The starting design is a 64-residue minibinder that lays two helices against a helical patch of its target, a GT2 family glycosyltransferase from Cryobacterium.

Starting design: NELMKIFEEALKYYEEGKIDPESIEELFYLIGMASILLMQGKIEEAKKVKEEAKKILKEIKAKN

Target: MKLHVIMACHNRRDLTVGAVRSAVLAAKAAHVAVDFTIYDDGSTDGTAEALANLGAHITVLSGDGSAFWARSMARAEADVLARVGADARPDDRIVWLNDDVILDETAFQAVDATGPDAVSVGAMRDATSGEITYGGLVKTGWHPLRFDGVNPGAQPLPIDSFNGNLVFVPVHVAVRLGGIDGEYSHALADIDYGLRCGRGNIPVLLLPSSLGVCARNPPEPNDGVRRQWRRFVGVKGGGHLSSLTRMVKKGAPRQWPLYVSATYIFWWVRHLSAPLQQRRSAVHSGR

Co-folded model of the target and the binder:
């Protein structure tokens, strides 16, 4: 089994180096071969130099800062598939790894248990509380973007989609799906991939236990509804119009105006009713 | 309901290329803000914001 790690990074040099080092240690402990294809989206903090100093098994692709996560990951994946797609063994995998993840040393040991045809997802935890921060998602309710997070169990668990922090994709599955959809700006590309797995009858499994540390983003500042709105509709927000429309149209080509409208209405409901509604919405696209 | 219908109509024009995304985002912001102002009892301010939203809607429909 060989693991082809893909990663996107931008101006987080020390985090990126830490994530790569943790993956090298995890591969050593699991006795698996690993290489890295890292899309550096216009870093100016010495990231590319630091990655070059880590070893020859790292390929760095350069961007101009305008790709963001989804396009960066799609480009890294395309580079891997061009090099190894025809020669990949049935148990070879593309591994999505975010640059702010520190893997447990045991993170790569459980992958063989899911078989050669499943997409496998590793849950992340908070370093301090130990609570699950990212991982598997299951659909709830009628809206196609309404998910709840799922804690890992003692056995691999079927899920509907996932956060893209740690994901193991068999190379032949990546070829079959046509890869990550890089037309998303930042958010939703991981959710889209999991939903495409379901439509293609590809099993998606949450691996047992958390497999690494990744903190949630800080709470959004309470700096006024206009600024909150701008972030929500911006390139990184869950309300980015083109990304949201793209994903919803794939799953609901006739009802998409209803579901997209509902997303914006739910945002306003949360902001109109904040003192009466203390529950968080479980939209797990992006970070 | 009326809010959902307004949003759905605007999104169809966006798909057809008849309105830019910034105008739709502004429309959705104005409608939401008018709802907040009504809940706060600020009826005259809400009316002013609703008139701005109606202006955008009329421009969209005139291009139809």
């Amino acid at each position: 089994m060989k693991l082809h790690v893909i990663m996107a990074c931008h101006n987080r040099r020390d985090l990126t180096v830490g994530a790569v080092r943790s993956a090298v240690l995890a591969a050593k402990a699991a006795h698996v071969a690993v290489d890295f294809t890292i899309y550096d989206d216009g870093s100016t903090d010495g990231t590319a130099e630091a990655l070059a100093n880590l070893g020859a098994h790292i390929t760095v692709l350069s961007g101009d800062g305008s790709a963001f996560w989804a396009r960066s990951m799609a480009r890294a994946e395309a580079d891997v598939l061009a090099r190894v797609g025809a020669d990949a063994r049935p148990d070879d995998r593309i591994v999505w790894l975010n640059d702010d993840v520190i893997l447990d040393e045991t993170a790569f040991q459980a992958v063989d248990a899911t078989g050669p045809d499943a997409v496998s997802v590793g849950a992340m935890r908070d370093a301090t509380s130990g609570e699950i921060t990212y991982g598997g998602l299951v659909k709830t309710g009628w809206h196609p973007l309404r998910f709840d997070g799922v804690n890992p169990g003692a056995q691999p668990l079927p899920i509907d989609s996932f956060n893209g922090n740690l994901v193991f994709v068999p190379v032949h599955v990546a070829v079959r799906l046509g890869g990550i959809d890089g037309e998303y700006s930042h958010a939703l590309a991981d959710i889209d991939y999991g939903l495409r797995c379901g439509r293609g009858n590809i099993p998606v499994l949450l691996l047992p236990s958390s497999l690494g540390v990744c903190a949630r983003n800080p709470p959004e500042p309470n700096d006024g509804v206009r600024r909150q709105w701008r972030r929500f509709v911006g390139v990184k927000g869950g309300g980015h119009l083109s990304s949201l429309t793209r994903m919803v149209k794939k799953g609901a080509p006739r009802q998409w105006p209803l579901y997209v409208s509902a997303t914006y209405i739910f945002w306003w409901v949360r902001h109109l009713s904040a003192p009466l509604q203390q529950r968080r919405s479980a939209v797990h696209s992006g970070r | 309901n009326e809010l959902m219908k307004i949003f759905e109509e605007a999104l169809k024009y966006y798909e057809e290329g008849k309105i830019d995304p910034e105008s739709i985002e502004e429309l959705f912001y104005l409608i939401g803000m008018a709802s907040i102002l009504l809940m706060q009892g600020k009826i005259e301010e809400a009316k002013k914001v609703k008139e701005e939203a109606k202006k955008i809607l009329k421009e969209i429909k005139a291009k139809n």

Residues numbered up to 64 below are the binder's, and those above 200 are the target's. On helix 1, M4, F7 and L11 cover the stretch from W256 to I265, while E15 forms a salt bridge with K249. Helix 2 sets F28 and Y29 among W229, Y264 and W268, and pairs E26 with R226. All structures and binding effects here, however plausible, are computed rather than measured. Each round makes one or two swaps in the baseline, the best design so far.

## Round 1

Problem: M33 only grazes V225 and W268, while I36 rests against W268 and L272. What do M33H and I36V do together?

Solution: Predicted affinity increases, and both swaps enter the baseline. H33 settles against W268, and V36 adds V269 to the old contacts. A closer fit around W268 may be responsible, though neither swap can be credited alone.

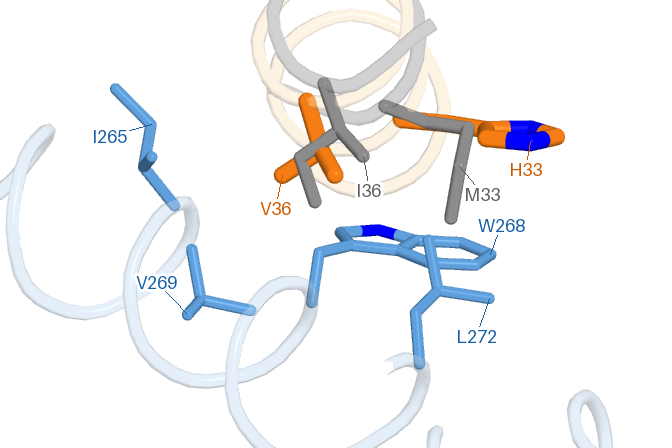
M33H and I36V near W268, V269 and L272, with the old binder overlaid on the new pose, old side chains gray, new ones orange and target residues blue. Each close-up shows one of several predicted models, with close polar atoms joined by dashes; the text counts only contacts that most of the models share.

## Round 2

Problem: F28 lies against W229, L241 and Y264. How does F28L fare?

Solution: The variant is a poorer predicted binder. Leucine reaches the same residues, so the difference may lie in how fully a broad aromatic ring covers them.

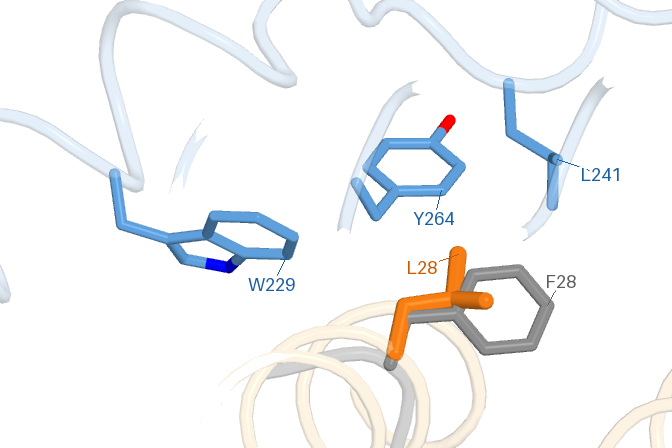
F28L among W229, L241 and Y264.

## Round 3

Problem: E15 pairs with K249 and touches W256, and G32 just brushes I265 and W268. What follows from E15F with G32R?

Solution: Predicted affinity decreases sharply, and the binder cannot be placed reliably. A lost salt bridge and crowding at position 32 are both plausible causes.

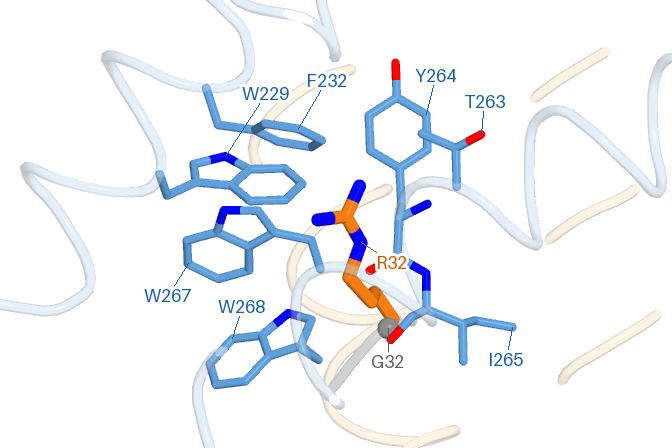
G32R overlaid on the earlier pose, near W229, Y264, I265 and W268.

## Round 4

Problem: Y29 contacts V225, R226, W229 and W268, with a backbone hydrogen bond to the last. What is the effect of Y29I?

Solution: This swap is predicted to impair binding severely. No dependable pose emerges. Isoleucine is hydrophobic, but probably too short to span the surface that tyrosine covers.

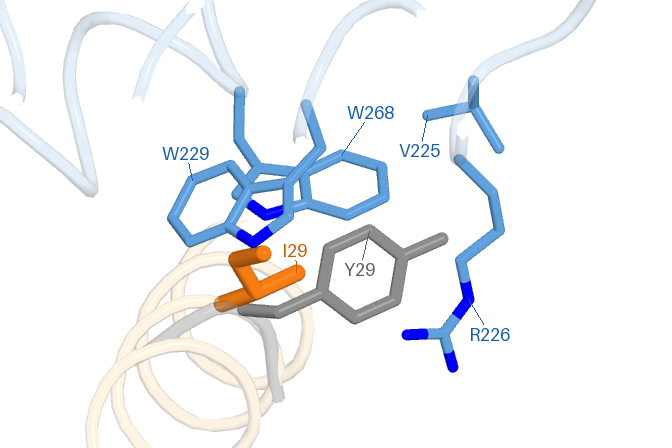
Y29I on the earlier pose, with V225, R226, W229 and W268.

## Round 5

Problem: E15 still bridges to K249 beside W256. What does E15F do alone?

Solution: It is expected to hurt greatly. F15 touches T245 instead of either former partner, and that contact apparently cannot replace the charge pairing. E15F therefore needs no help from G32R to cause a large predicted loss.

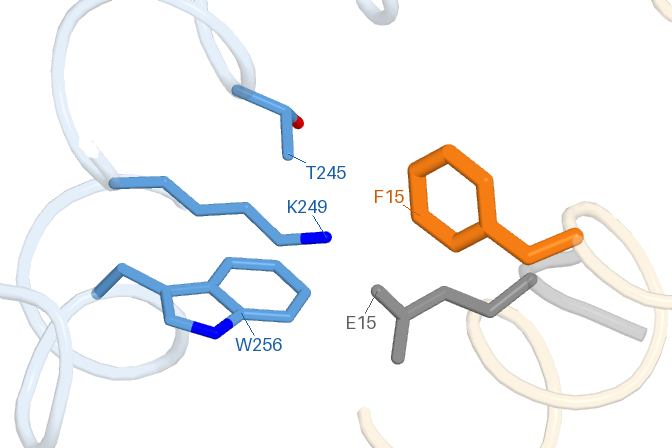
E15F with T245, K249 and W256.

## Round 6

Problem: Q40 makes only glancing contact with L272. What does Q40E change?

Solution: Predicted affinity is about the same, and the baseline keeps Q40. E40 has no lasting target contact, so its charge probably faces solvent. Several contacts elsewhere that shifted in round 1 shift back, suggesting that they matter little.

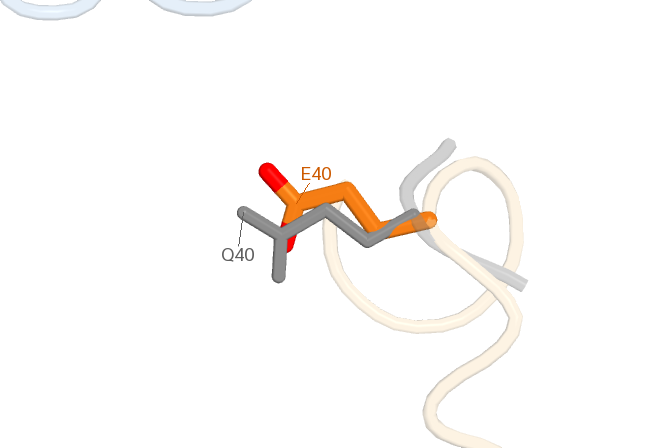
Q40E, with the old binder overlaid on the new pose and no target residue near enough to draw.

## Round 7

Problem: G32 lies just within reach of I265 and W268. What happens with G32Y?

Solution: The swap is predicted to destabilize the complex strongly, leaving no trustworthy pose. Glycine likely lets helix 2 approach the target closely, with no room for a tyrosine ring. Arginine in round 3 may face the same obstacle.

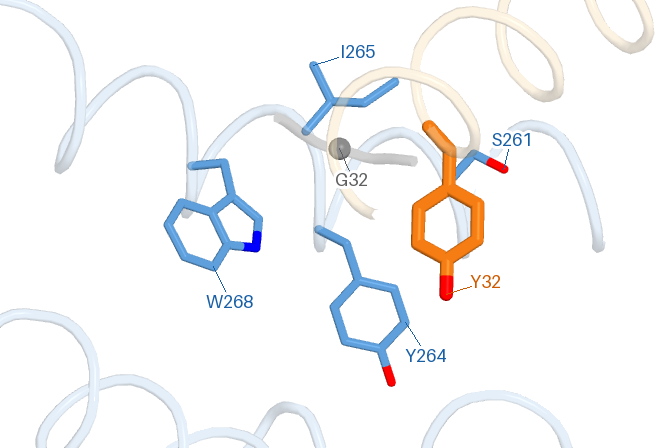
G32Y beside S261, Y264, I265 and W268.

## Round 8

Problem: Y14 leans on L241. How does Y14L compare?

Solution: It is a much poorer predicted binder. L14 still touches L241, so the contacts do not explain the loss.

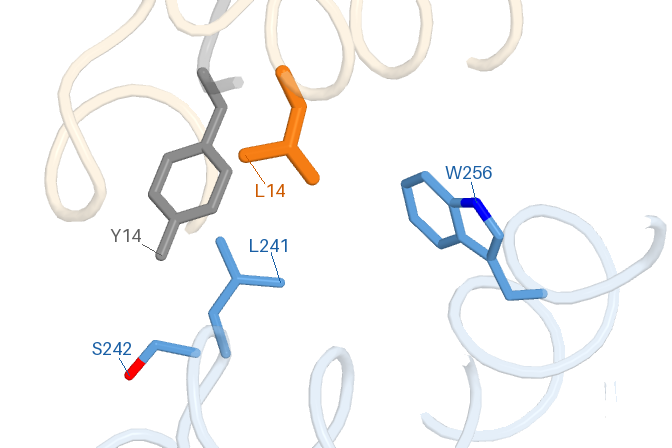
Y14L near L241, S242 and W256.

## Round 9

Problem: In this baseline, F7 rests against S261. What comes of F7D?

Solution: Predicted binding is essentially unchanged, and F7 stays. Aspartate also meets S261. A small polar partner can plausibly accept either neighbor, so the ring seems to add little in this design.

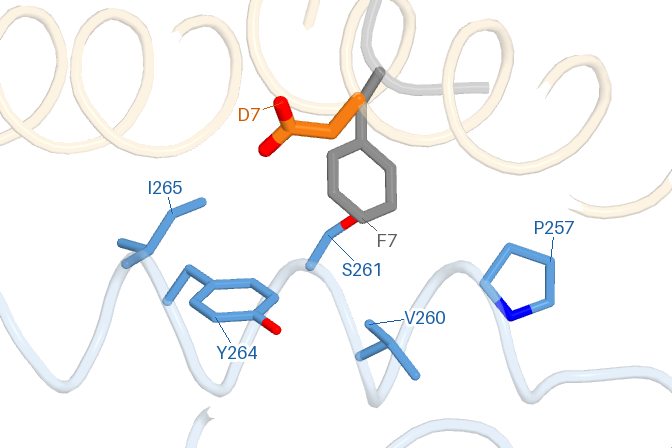
F7D with S261 and nearby P257, V260, Y264 and I265.

## Round 10

Problem: Y29 spans V225, R226, W229 and W268, and S35 touches I265. How do Y29N and S35L fare together?

Solution: They are expected to hurt badly, and the binder's placement becomes uncertain. Losing the tyrosine ring could suffice, given round 4, but the share due to S35L is unknown.

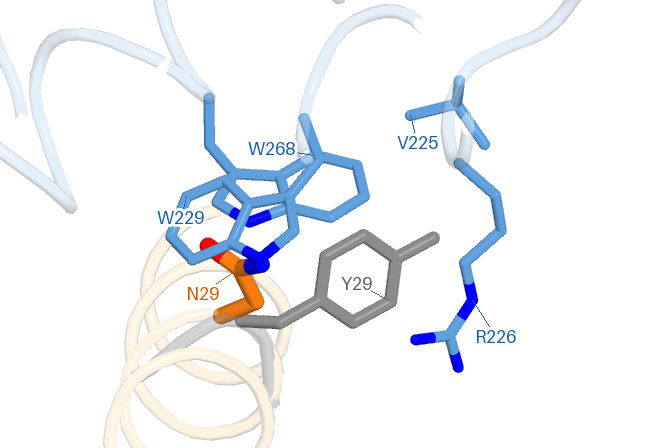
Y29N superimposed on the earlier pose, among V225, R226, W229 and W268.

## Round 11

Problem: L3 has no consistent contact with the target. What does L3M do?

Solution: It is predicted to improve binding and joins M33H and I36V in the baseline. M3 reaches I265, M4 gains A262 and I265, and F7 gains Y264, although helix 2 gives up some contacts. The longer, flexible methionine may help seat helix 1 on this nonpolar patch.

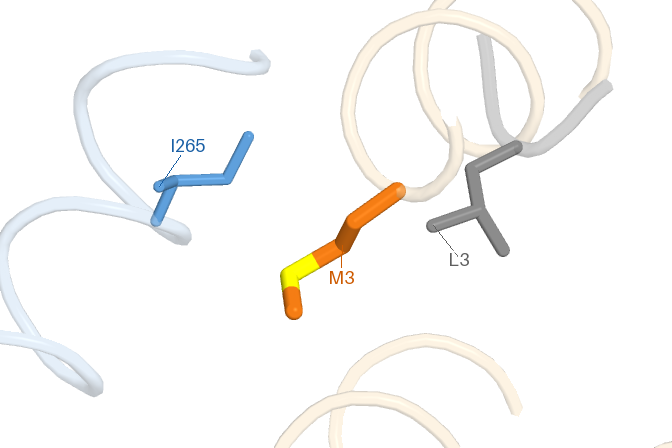
L3M beside I265.

## Round 12

Problem: M3 now touches I265, while E15 meets K249 and W256. What results from M3Q with E15F?

Solution: Predicted affinity decreases steeply. Q3 loses hold of I265, and F15 contacts T245 and W256 but cannot form the salt bridge. Since E15F alone causes a large loss in round 5, the cost of M3Q remains unclear.

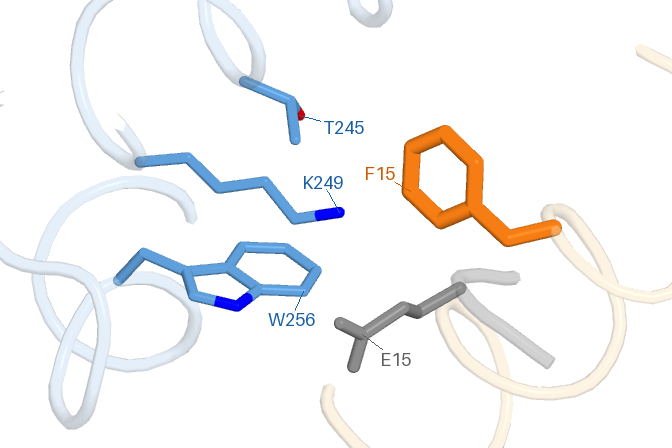
E15F next to T245, K249 and W256.

## Round 13

Problem: Y29 remains against V225, R226, W229 and W268. How does the complex respond to Y29E?

Solution: Marked destabilization is predicted, with no reliable pose. Glutamate could in principle pair with R226, but like isoleucine and asparagine it lacks the ring that the two tryptophans seem to favor.

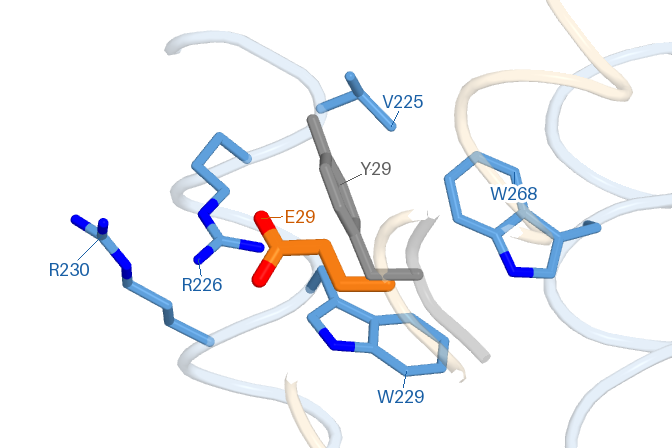
Y29E placed on the earlier pose, near V225, R226, W229, R230 and W268.

## Round 14

Problem: M4 covers L258, S261, A262 and I265, and L11 covers W256, P257, V260 and S261. What do M4Q and L11S do?

Solution: The pair is predicted to impair binding greatly. Q4 keeps only I265, S11 keeps W256 and P257, and F7 shifts toward the patch L11 occupied. Lost hydrophobic burial is the likely cause, though the two effects cannot be separated.

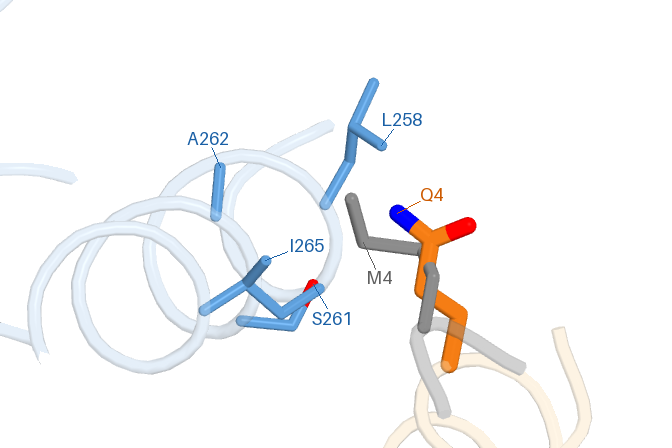
M4Q with L258, S261, A262 and I265.

## Round 15

Problem: F7 now contacts S261, Y264 and I265, while K12 skims P257. What is the outcome of F7P with K12R?

Solution: This design is a poorer predicted binder. R12 rests on P257, but P7 scarcely reaches S261, and both M3 and M4 lose contacts. Because aspartate is tolerated here in the earlier baseline, distortion of helix 1 by proline may matter more than loss of the ring. K12R could also contribute.

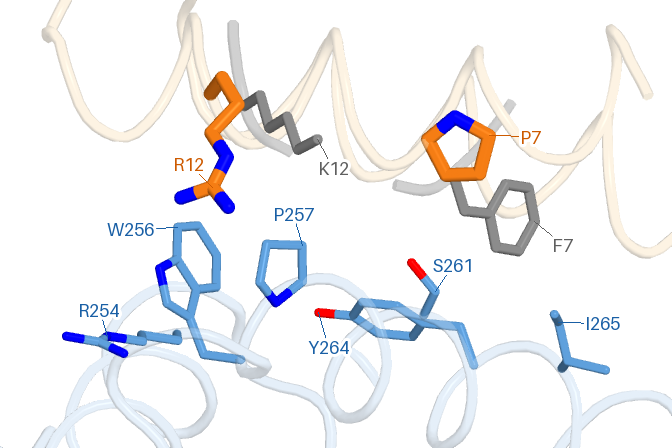
F7P and K12R near P257, S261, Y264 and I265.

## Round 16

Problem: F28 touches W229 and Y264 and has a backbone hydrogen bond with W268. V36 meets W268 and L272. What happens with F28L and V36I?

Solution: A large decrease in predicted affinity follows. L28 still meets W229 and Y264, and I36 keeps valine's partners, but E25 loses a backbone hydrogen bond with W229. The drop exceeds that of F28L alone, hinting that valine fits position 36 better, although the baselines differ.

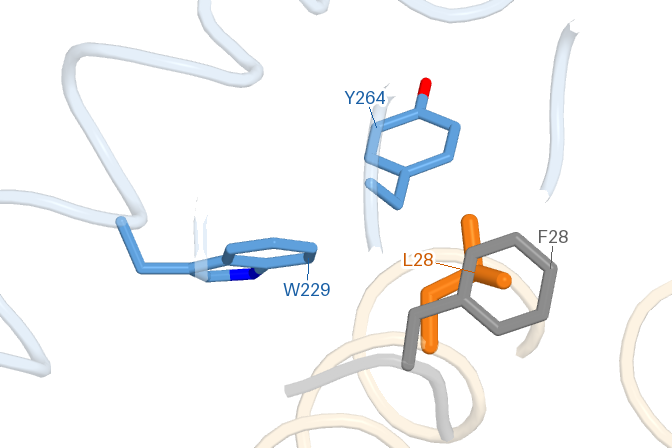
F28L beside W229 and Y264.

## Round 17

Problem: L11 sits against W256, P257, V260 and S261, and E26 pairs with R226. What do L11E and E26S bring?

Solution: They are predicted to destabilize the complex severely, and no credible pose remains. One swap puts a charge at a largely nonpolar patch and the other removes a salt bridge, so either or both could be responsible.

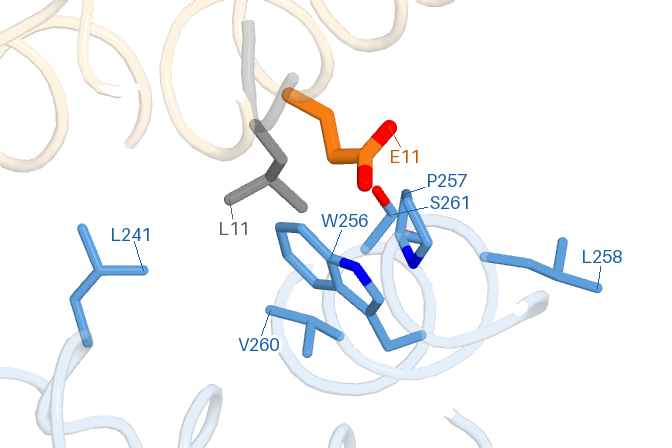
L11E overlaid on the earlier pose, with W256, P257, V260 and S261.

## What the target wants

The best design comes from round 11 and carries L3M, M33H and I36V. It is a far better predicted binder than the start, with a confidently modelled interface.

Final design: NEMMKIFEEALKYYEEGKIDPESIEELFYLIGHASVLLMQGKIEEAKKVKEEAKKILKEIKAKN

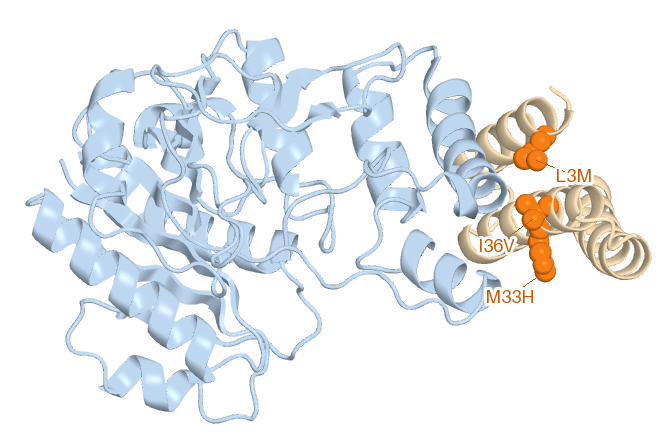
The final complex, with the target pale blue, the binder pale orange and the side chains from L3M, M33H and I36V as orange spheres.

On helix 1, the predictions favor methionine at position 3 reaching I265, tyrosine at 14 beside L241, and glutamate at 15 opposite K249. Hydrophobic side chains at 4 and 11 also appear preferred, though that evidence comes from paired swaps.

On helix 2, they favor aromatic rings at 28 and 29 among W229, Y264 and W268, with glycine at 32. Histidine at 33 and valine at 36 are favored as a pair near W268. E26 supplies a modelled salt bridge to R226, whose value is not tested alone.

Position 40 tolerates glutamate and position 7 aspartate, at least before L3M is added. The predictions argue against bulk at 32, removing the rings at 14, 28 or 29, and trading the charge at 15 for phenylalanine. Less directly, they also disfavor polar side chains at 4 and 11 and proline within helix 1.